A minibinder for a periplasmic heavy metal sensor from Robiginitalea

The starting design is a 63-residue minibinder that rests two helices against a largely helical patch of the sensor.

Starting design: QSLSSYMFASALIKVLPKNGFTDEEKIIDIALKVLEDDDLSEEERKKIVKQAYKNFKKSKEKQ

Target: MIYRILTTLCLIFWMFPASAQECALGVGGKDTDLIVLVFQLSETQQEKLRLWTEELEAKNAELQAKAKQLLQTQPQSTTEEVEVLGAKYREIKEVMLANSLHYDRLLLGTFNELQYQTYVELCQEVFRSPMAPEEATSNRPGGQE

This is the structural model for those sequences.
Amino acid sequence: MIYRILTTLCLIFWMFPASAQECALGVGGKDTDLIVLVFQLSETQQEKLRLWTEELEAKNAELQAKAKQLLQTQPQSTTEEVEVLGAKYREIKEVMLANSLHYDRLLLGTFNELQYQTYVELCQEVFRSPMAPEEATSNRPGGQE
Amino acid sequence: QSLSSYMFASALIKVLPKNGFTDEEKIIDIALKVLEDDDLSEEERKKIVKQAYKNFKKSKEKQ
Repeated sequence: MIYRILTTLCLIFWMFPASAQECALGVGGKDTDLIVLVFQLSETQQEKLRLWTEELEAKNAELQAKAKQLLQTQPQSTTEEVEVLGAKYREIKEVMLANSLHYDRLLLGTFNELQYQTYVELCQEVFRSPMAPEEATSNRPGGQE
Repeated sequence: QSLSSYMFASALIKVLPKNGFTDEEKIIDIALKVLEDDDLSEEERKKIVKQAYKNFKKSKEKQ
């Protein structure tokens, strides 16, 4: 019994890969203009990038207003109250991150073969996991509710 | 999110020329811009990019 458990744990440990962080482009961040230069985006791709940046900025402004209201209205007198506030704040930050990665995948969906190969090779050089592209659908950014 | 500025600048210098980005001065300008977010002087940033480019040229000569 014990030897089977130890053997199983050793095999799982040896097969446990280090989780590589996703290779974000940073659409809508401070380096959005670098994306244009690095990947030599076409004029059509730059137009989509501009529109998606505006959409993300609007989502972020709404979430930041929600975070501000949270900090201004929630109780903060006890350790328990601070922990609850912190959890709610982290939830807002998690949504902001998910939105950012969604727009990164949308931009990747516009890449031609050479652009995507360049992206994958850059990710590999910095030990990050390349993301799969996401196809844009109408005016919806991928079904966030 | 964003990559380490140093690692990303080095990656650009290695990868972009292989994939048809042939304007070396523009690649250097992009790499320098990436390093602007670090707490480094302009002289230090130029030294880092110069060294990365020297390493790239050595790798290219072996191909």

On the binder's first helix, L12 lies against target V38 and L122, V15 against E121 and L122, and K14 forms a salt bridge with E125. Binder N19 and F21, in the following loop, reach target E121 and Q40, while the second helix covers target L34 and L37. All structures and binding changes here are computed, not measured. Each round mutates the best design so far, called the parent.

Problem: Are Q1→I, A11→Y, L12→K and D37→T together predicted to leave binding intact?

Solution: No, they impair it severely, and no reliable pose emerges. Binder L12 gives way to a charge beside nonpolar target V38 and L122, A11 grows bulky against target E125, and D37 can no longer pair with target K30. Any of these could contribute.

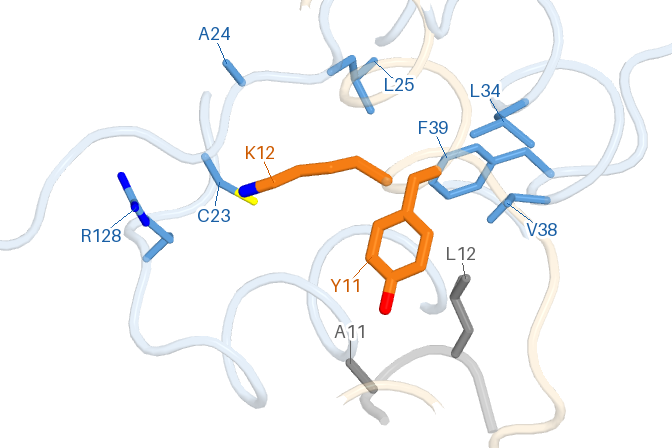
A11→Y and L12→K overlaid on the parent's pose near target L34, V38 and F39, with old side chains gray, new ones orange and target residues blue. Only one of the repeated predictions is pictured each time, with dashes for its possible hydrogen bonds; the text counts only contacts that most of the models share.

Problem: Could you tell me whether L16→G loses or gains predicted affinity?

Solution: It loses a great deal, leaving the pose uncertain. Binder L16 only grazes target V38 and T118, so its contacts explain little. Glycine may destabilize the first helix or its packing within the binder.

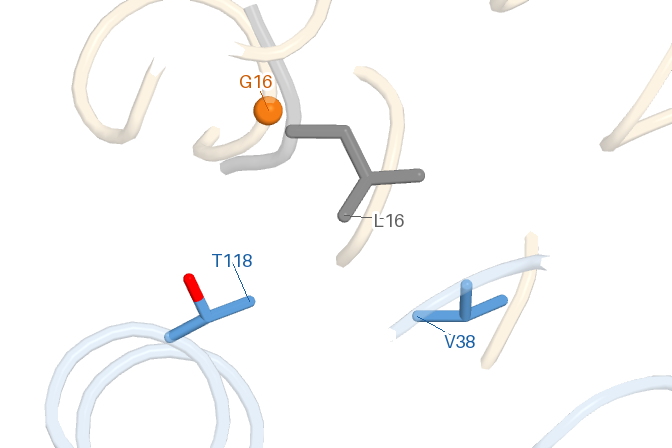
L16→G beside target V38 and T118.

Problem: If the binder carried Q1→H, L3→K, F8→L and L16→F, would its modelled binding get stronger?

Solution: No, it would weaken sharply, with no dependable pose. Binder L3 trades its nonpolar contact with target V126 for a charged side chain. The other three residues scarcely touch the target in the parent, and the cause cannot be singled out.

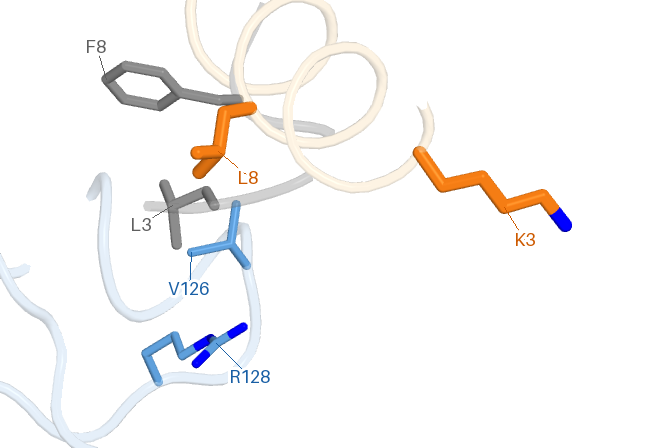
F8→L and L3→K overlaid on the parent's pose near target V126 and R128.

Problem: Does L12→H leave predicted binding intact?

Solution: No, it badly impairs binding, and the binder cannot be placed with confidence. Leucine here nestles against target V38 and L122, a greasy surface that probably suits histidine's polar ring poorly.

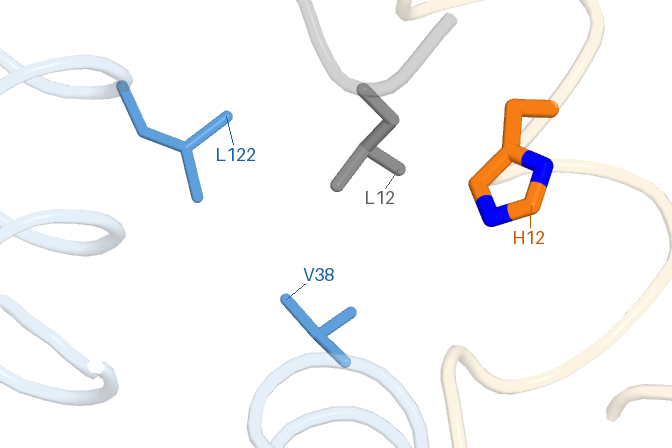
L12→H overlaid on the parent's pose beside target V38 and L122.

Problem: Is F21→W expected to lose or gain affinity relative to the parent?

Solution: It loses affinity. Binder F21 leans on target Q40, and tryptophan extends that contact to L37 and V38. The wider footprint does not explain the loss, though the larger ring may fit awkwardly.

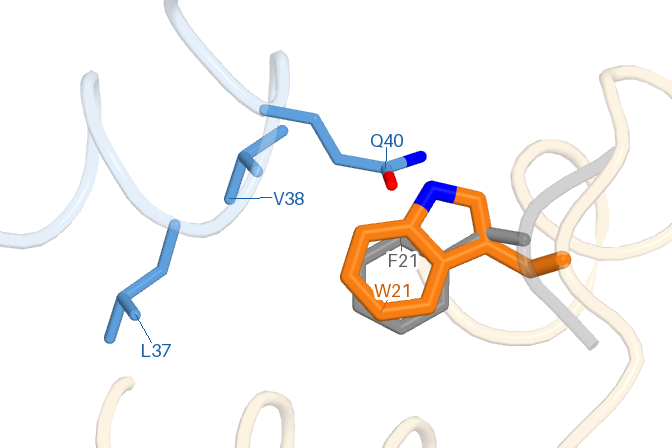
F21→W beside target L37, V38 and Q40.

Problem: With S2→V, F8→Y, K14→E and K18→L, would predicted binding get stronger?

Solution: No, it would become far weaker, without a trustworthy pose. Binder K14 pairs with target E125, so glutamate there puts like charges together. That is a plausible cause, but it is not separated from the other mutations, whose positions make only glancing contact.

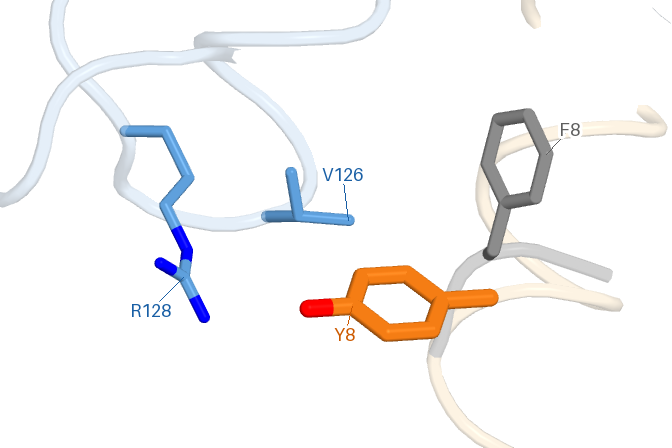
F8→Y overlaid on the parent's pose near target V126 and R128.

Problem: Does V34→A leave binding intact in the model?

Solution: Yes, and it improves it, so this variant becomes the parent. Binder position 34, on the second helix, only brushes target L34 before and after, but binder F8 now settles against that leucine. The smaller side chain may give the helices room to adjust.

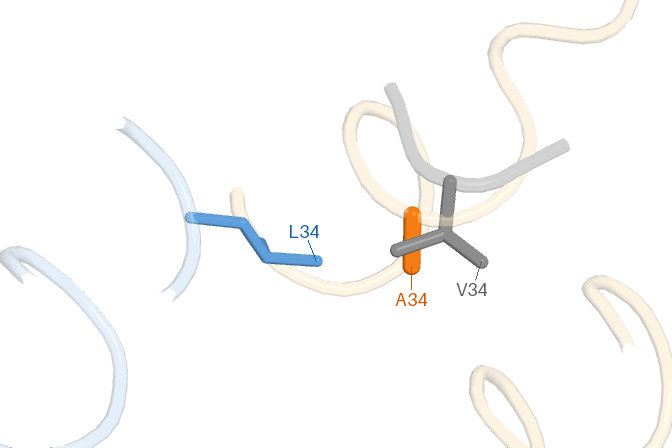
Binder V34→A beside target L34.

Problem: Would a variant with Q1→F, L12→F, N19→W and E36→L lose or gain computed affinity?

Solution: It loses heavily and has no convincing pose. Binder N19 lies against target L114 and T118 and hydrogen-bonds to E121, an arrangement tryptophan is unlikely to reproduce. A ring at binder position 12 may also crowd target V38 and L122, but neither effect is isolated.

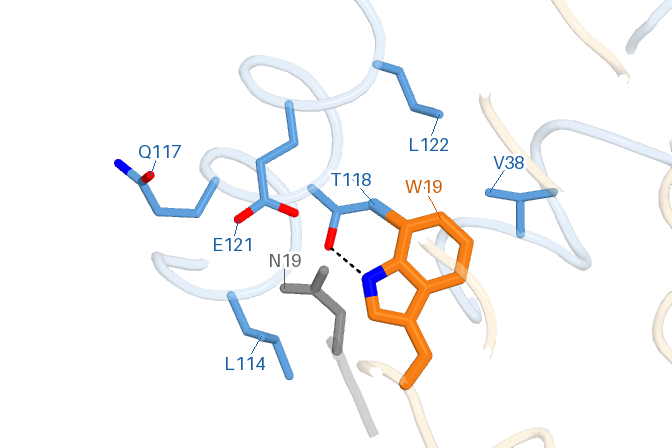
N19→W near target L114, T118 and E121.

Problem: If the binder carried F21→V, would binding be predicted to strengthen?

Solution: No, it would weaken greatly. Valine still meets target Q40, and binder M7 leaves target V126 while contacts appear elsewhere, so the pattern offers no clear explanation. Since both larger and smaller replacements fare worse, phenylalanine's shape may suit this loop.

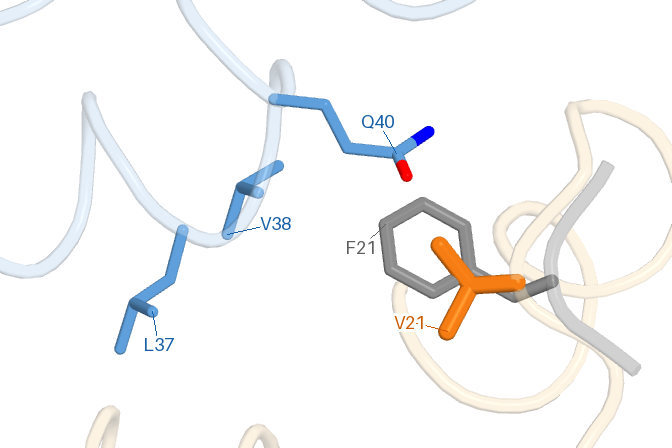
F21→V beside target L37, V38 and Q40.

Problem: Does predicted binding survive S2→Y, V15→M, K33→Y and E36→M intact?

Solution: No, it is severely impaired, and the pose is unresolved. Binder V15 sits against target E121 and L122, and binder K33 along target D33, L34 and L37. Longer or bulkier replacements could crowd either spot, though the blame cannot be assigned.

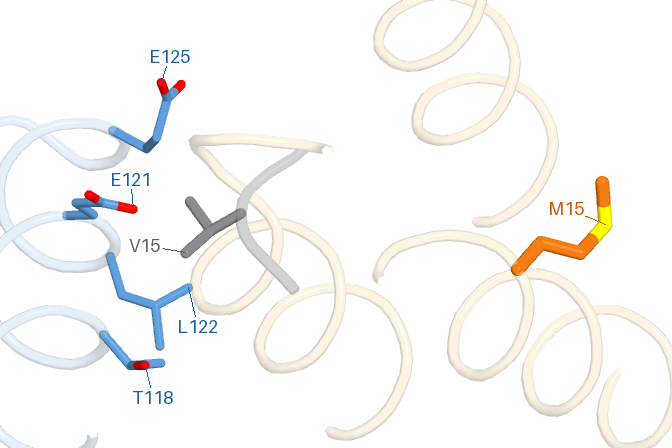
V15→M overlaid on the parent's pose near target T118, E121, L122 and E125.

Problem: Please tell me, does S2→H lose or gain predicted affinity?

Solution: Neither, and the parent stays. Serine and histidine alike make no lasting target contact at this end of the binder. Binder F8 shifts from target L34 to V126, and other contacts adjust with no evident net effect.

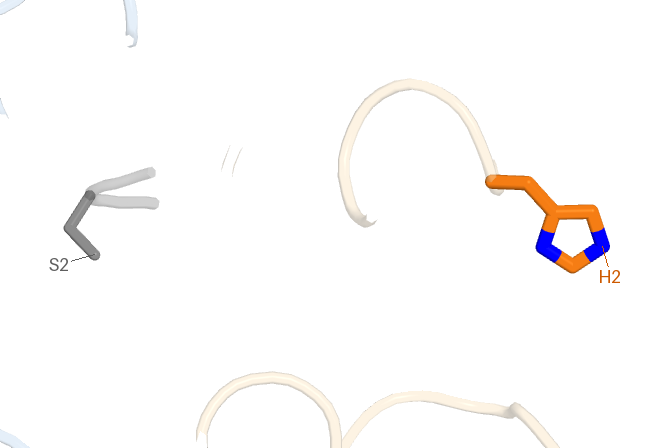
S2→H with the parent overlaid on the new pose and no target residue close enough to draw.

Problem: Would M7→A make the modelled binding stronger?

Solution: Yes, it would, and the mutation joins V34→A in the parent. Binder M7 starts out against target V126 and F127, whereas alanine merely skims V126, and binder N19 also loses its packing on target L114. The contacts do not account for the gain; alanine's preference for helices may help.

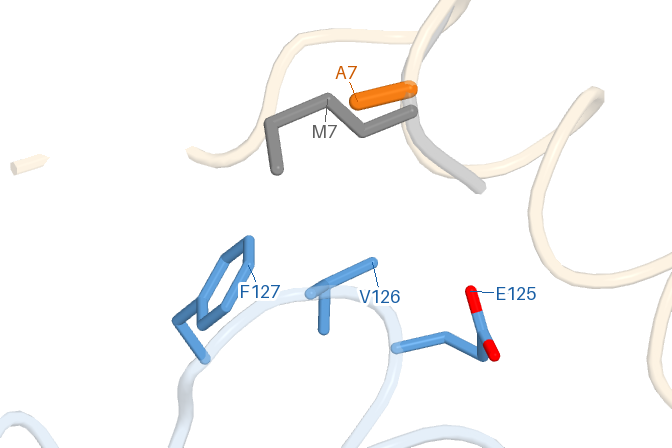
M7→A beside target E125, V126 and F127.

Problem: Is L12→I predicted to leave binding intact?

Solution: No, it impairs binding. Leucine packs against target V38 and L122, while isoleucine hardly reaches either. Both are nonpolar, so isoleucine's branching close to the backbone probably fits less well in this parent.

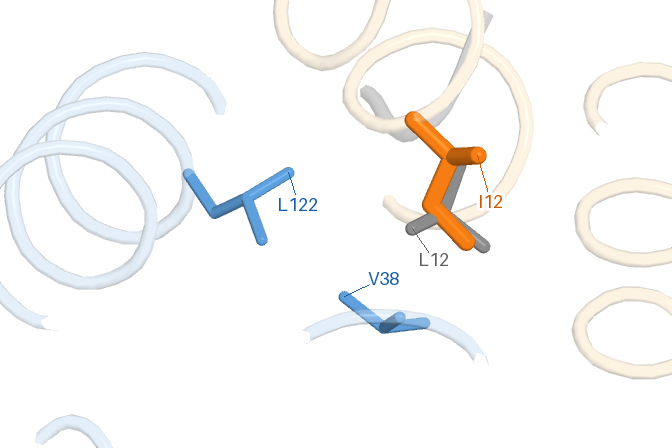
L12→I beside target V38 and L122.

Problem: Does the K33→L variant lose or gain affinity in the prediction?

Solution: It shows neither gain nor loss and is not kept. Binder position 33 moves its contact from target L37 to L34, which binder A34 now also packs against. Exchanging one nonpolar contact for another seems an even trade.

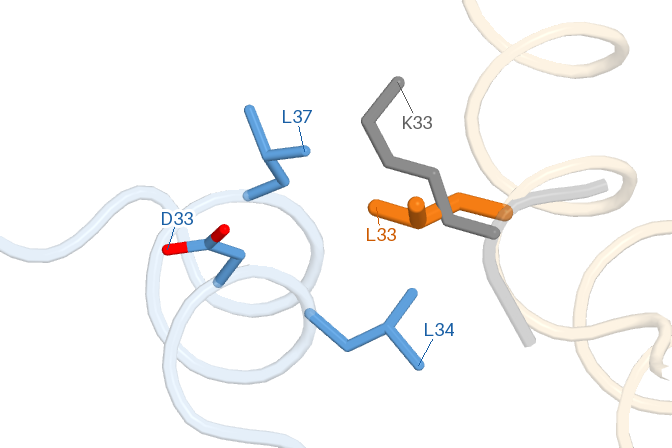
Binder K33→L beside target D33, L34 and L37.

Problem: If the binder carried Q1→D, L3→Y, A11→I and F21→L, would it be expected to bind more strongly?

Solution: No, it would bind far more weakly, with no credible pose. Binder F21 gives up its ring beside target V38 and Q40, and the side chains facing target E125 and V126 grow larger. Losing the ring fits the earlier results at position 21, but need not be the cause.

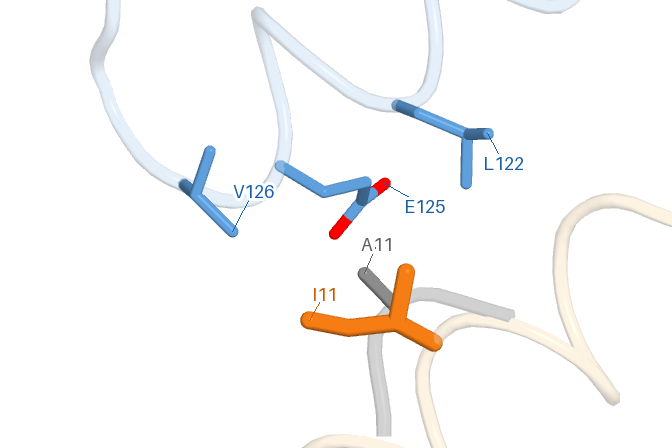
A11→I near target L122, E125 and V126.

Problem: Do S4→E, F8→L, L12→I and K33→L together leave predicted binding intact?

Solution: Yes, and they improve it, so all four are kept. Binder S4 has no steady target contact, whereas E4 forms a salt bridge with target R128. Binder L8 touches target L34 more lightly than F8, I12 packs on V38 alone, and L33 moves from L37 to D33 and L34. Individually, L12→I is harmful and K33→L neutral. The new charge pair may therefore help, but so may F8→L or a joint repacking.

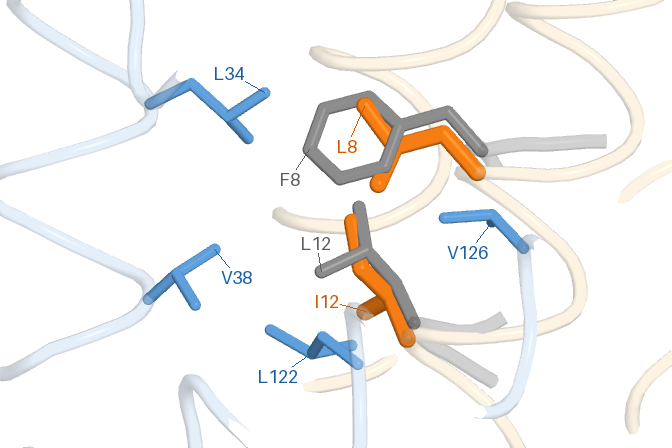
L12→I and F8→L near target L34, V38, L122 and V126.

This last variant is the best overall, with a confidently modelled interface and far better predicted binding than the start. It carries S4→E, M7→A, F8→L, L12→I, K33→L and V34→A.

Final design: QSLESYALASAIIKVLPKNGFTDEEKIIDIALLALEDDDLSEEERKKIVKQAYKNFKKSKEKQ

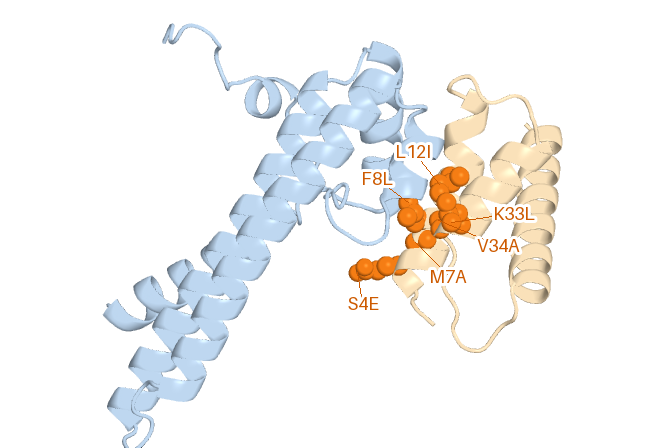
The final complex, with the target pale blue, the binder pale orange and side chains that differ from the start as orange spheres.

The predictions favor a compact nonpolar core. Binder position 12 needs an aliphatic side chain against target V38: leucine, or isoleucine in the final combination. Binder V15 covers target L122, while I30, L33 and A34 cover target L37 and L34. Alanine does better than the original residues at binder positions 7 and 34, and phenylalanine is the best tried at 21, beside target Q40.

Around that core, the favored design pairs binder E4 with target R128, K14 with E125, N19 with E121 and E36 with K30, though none of these pairs is tested alone. The predictions argue against histidine at binder position 12, glycine at 16, and tryptophan or valine at 21. Bulky residues at 11, 15 and 19 and a reversed charge at 14 also look risky, on the weaker evidence of combined mutations.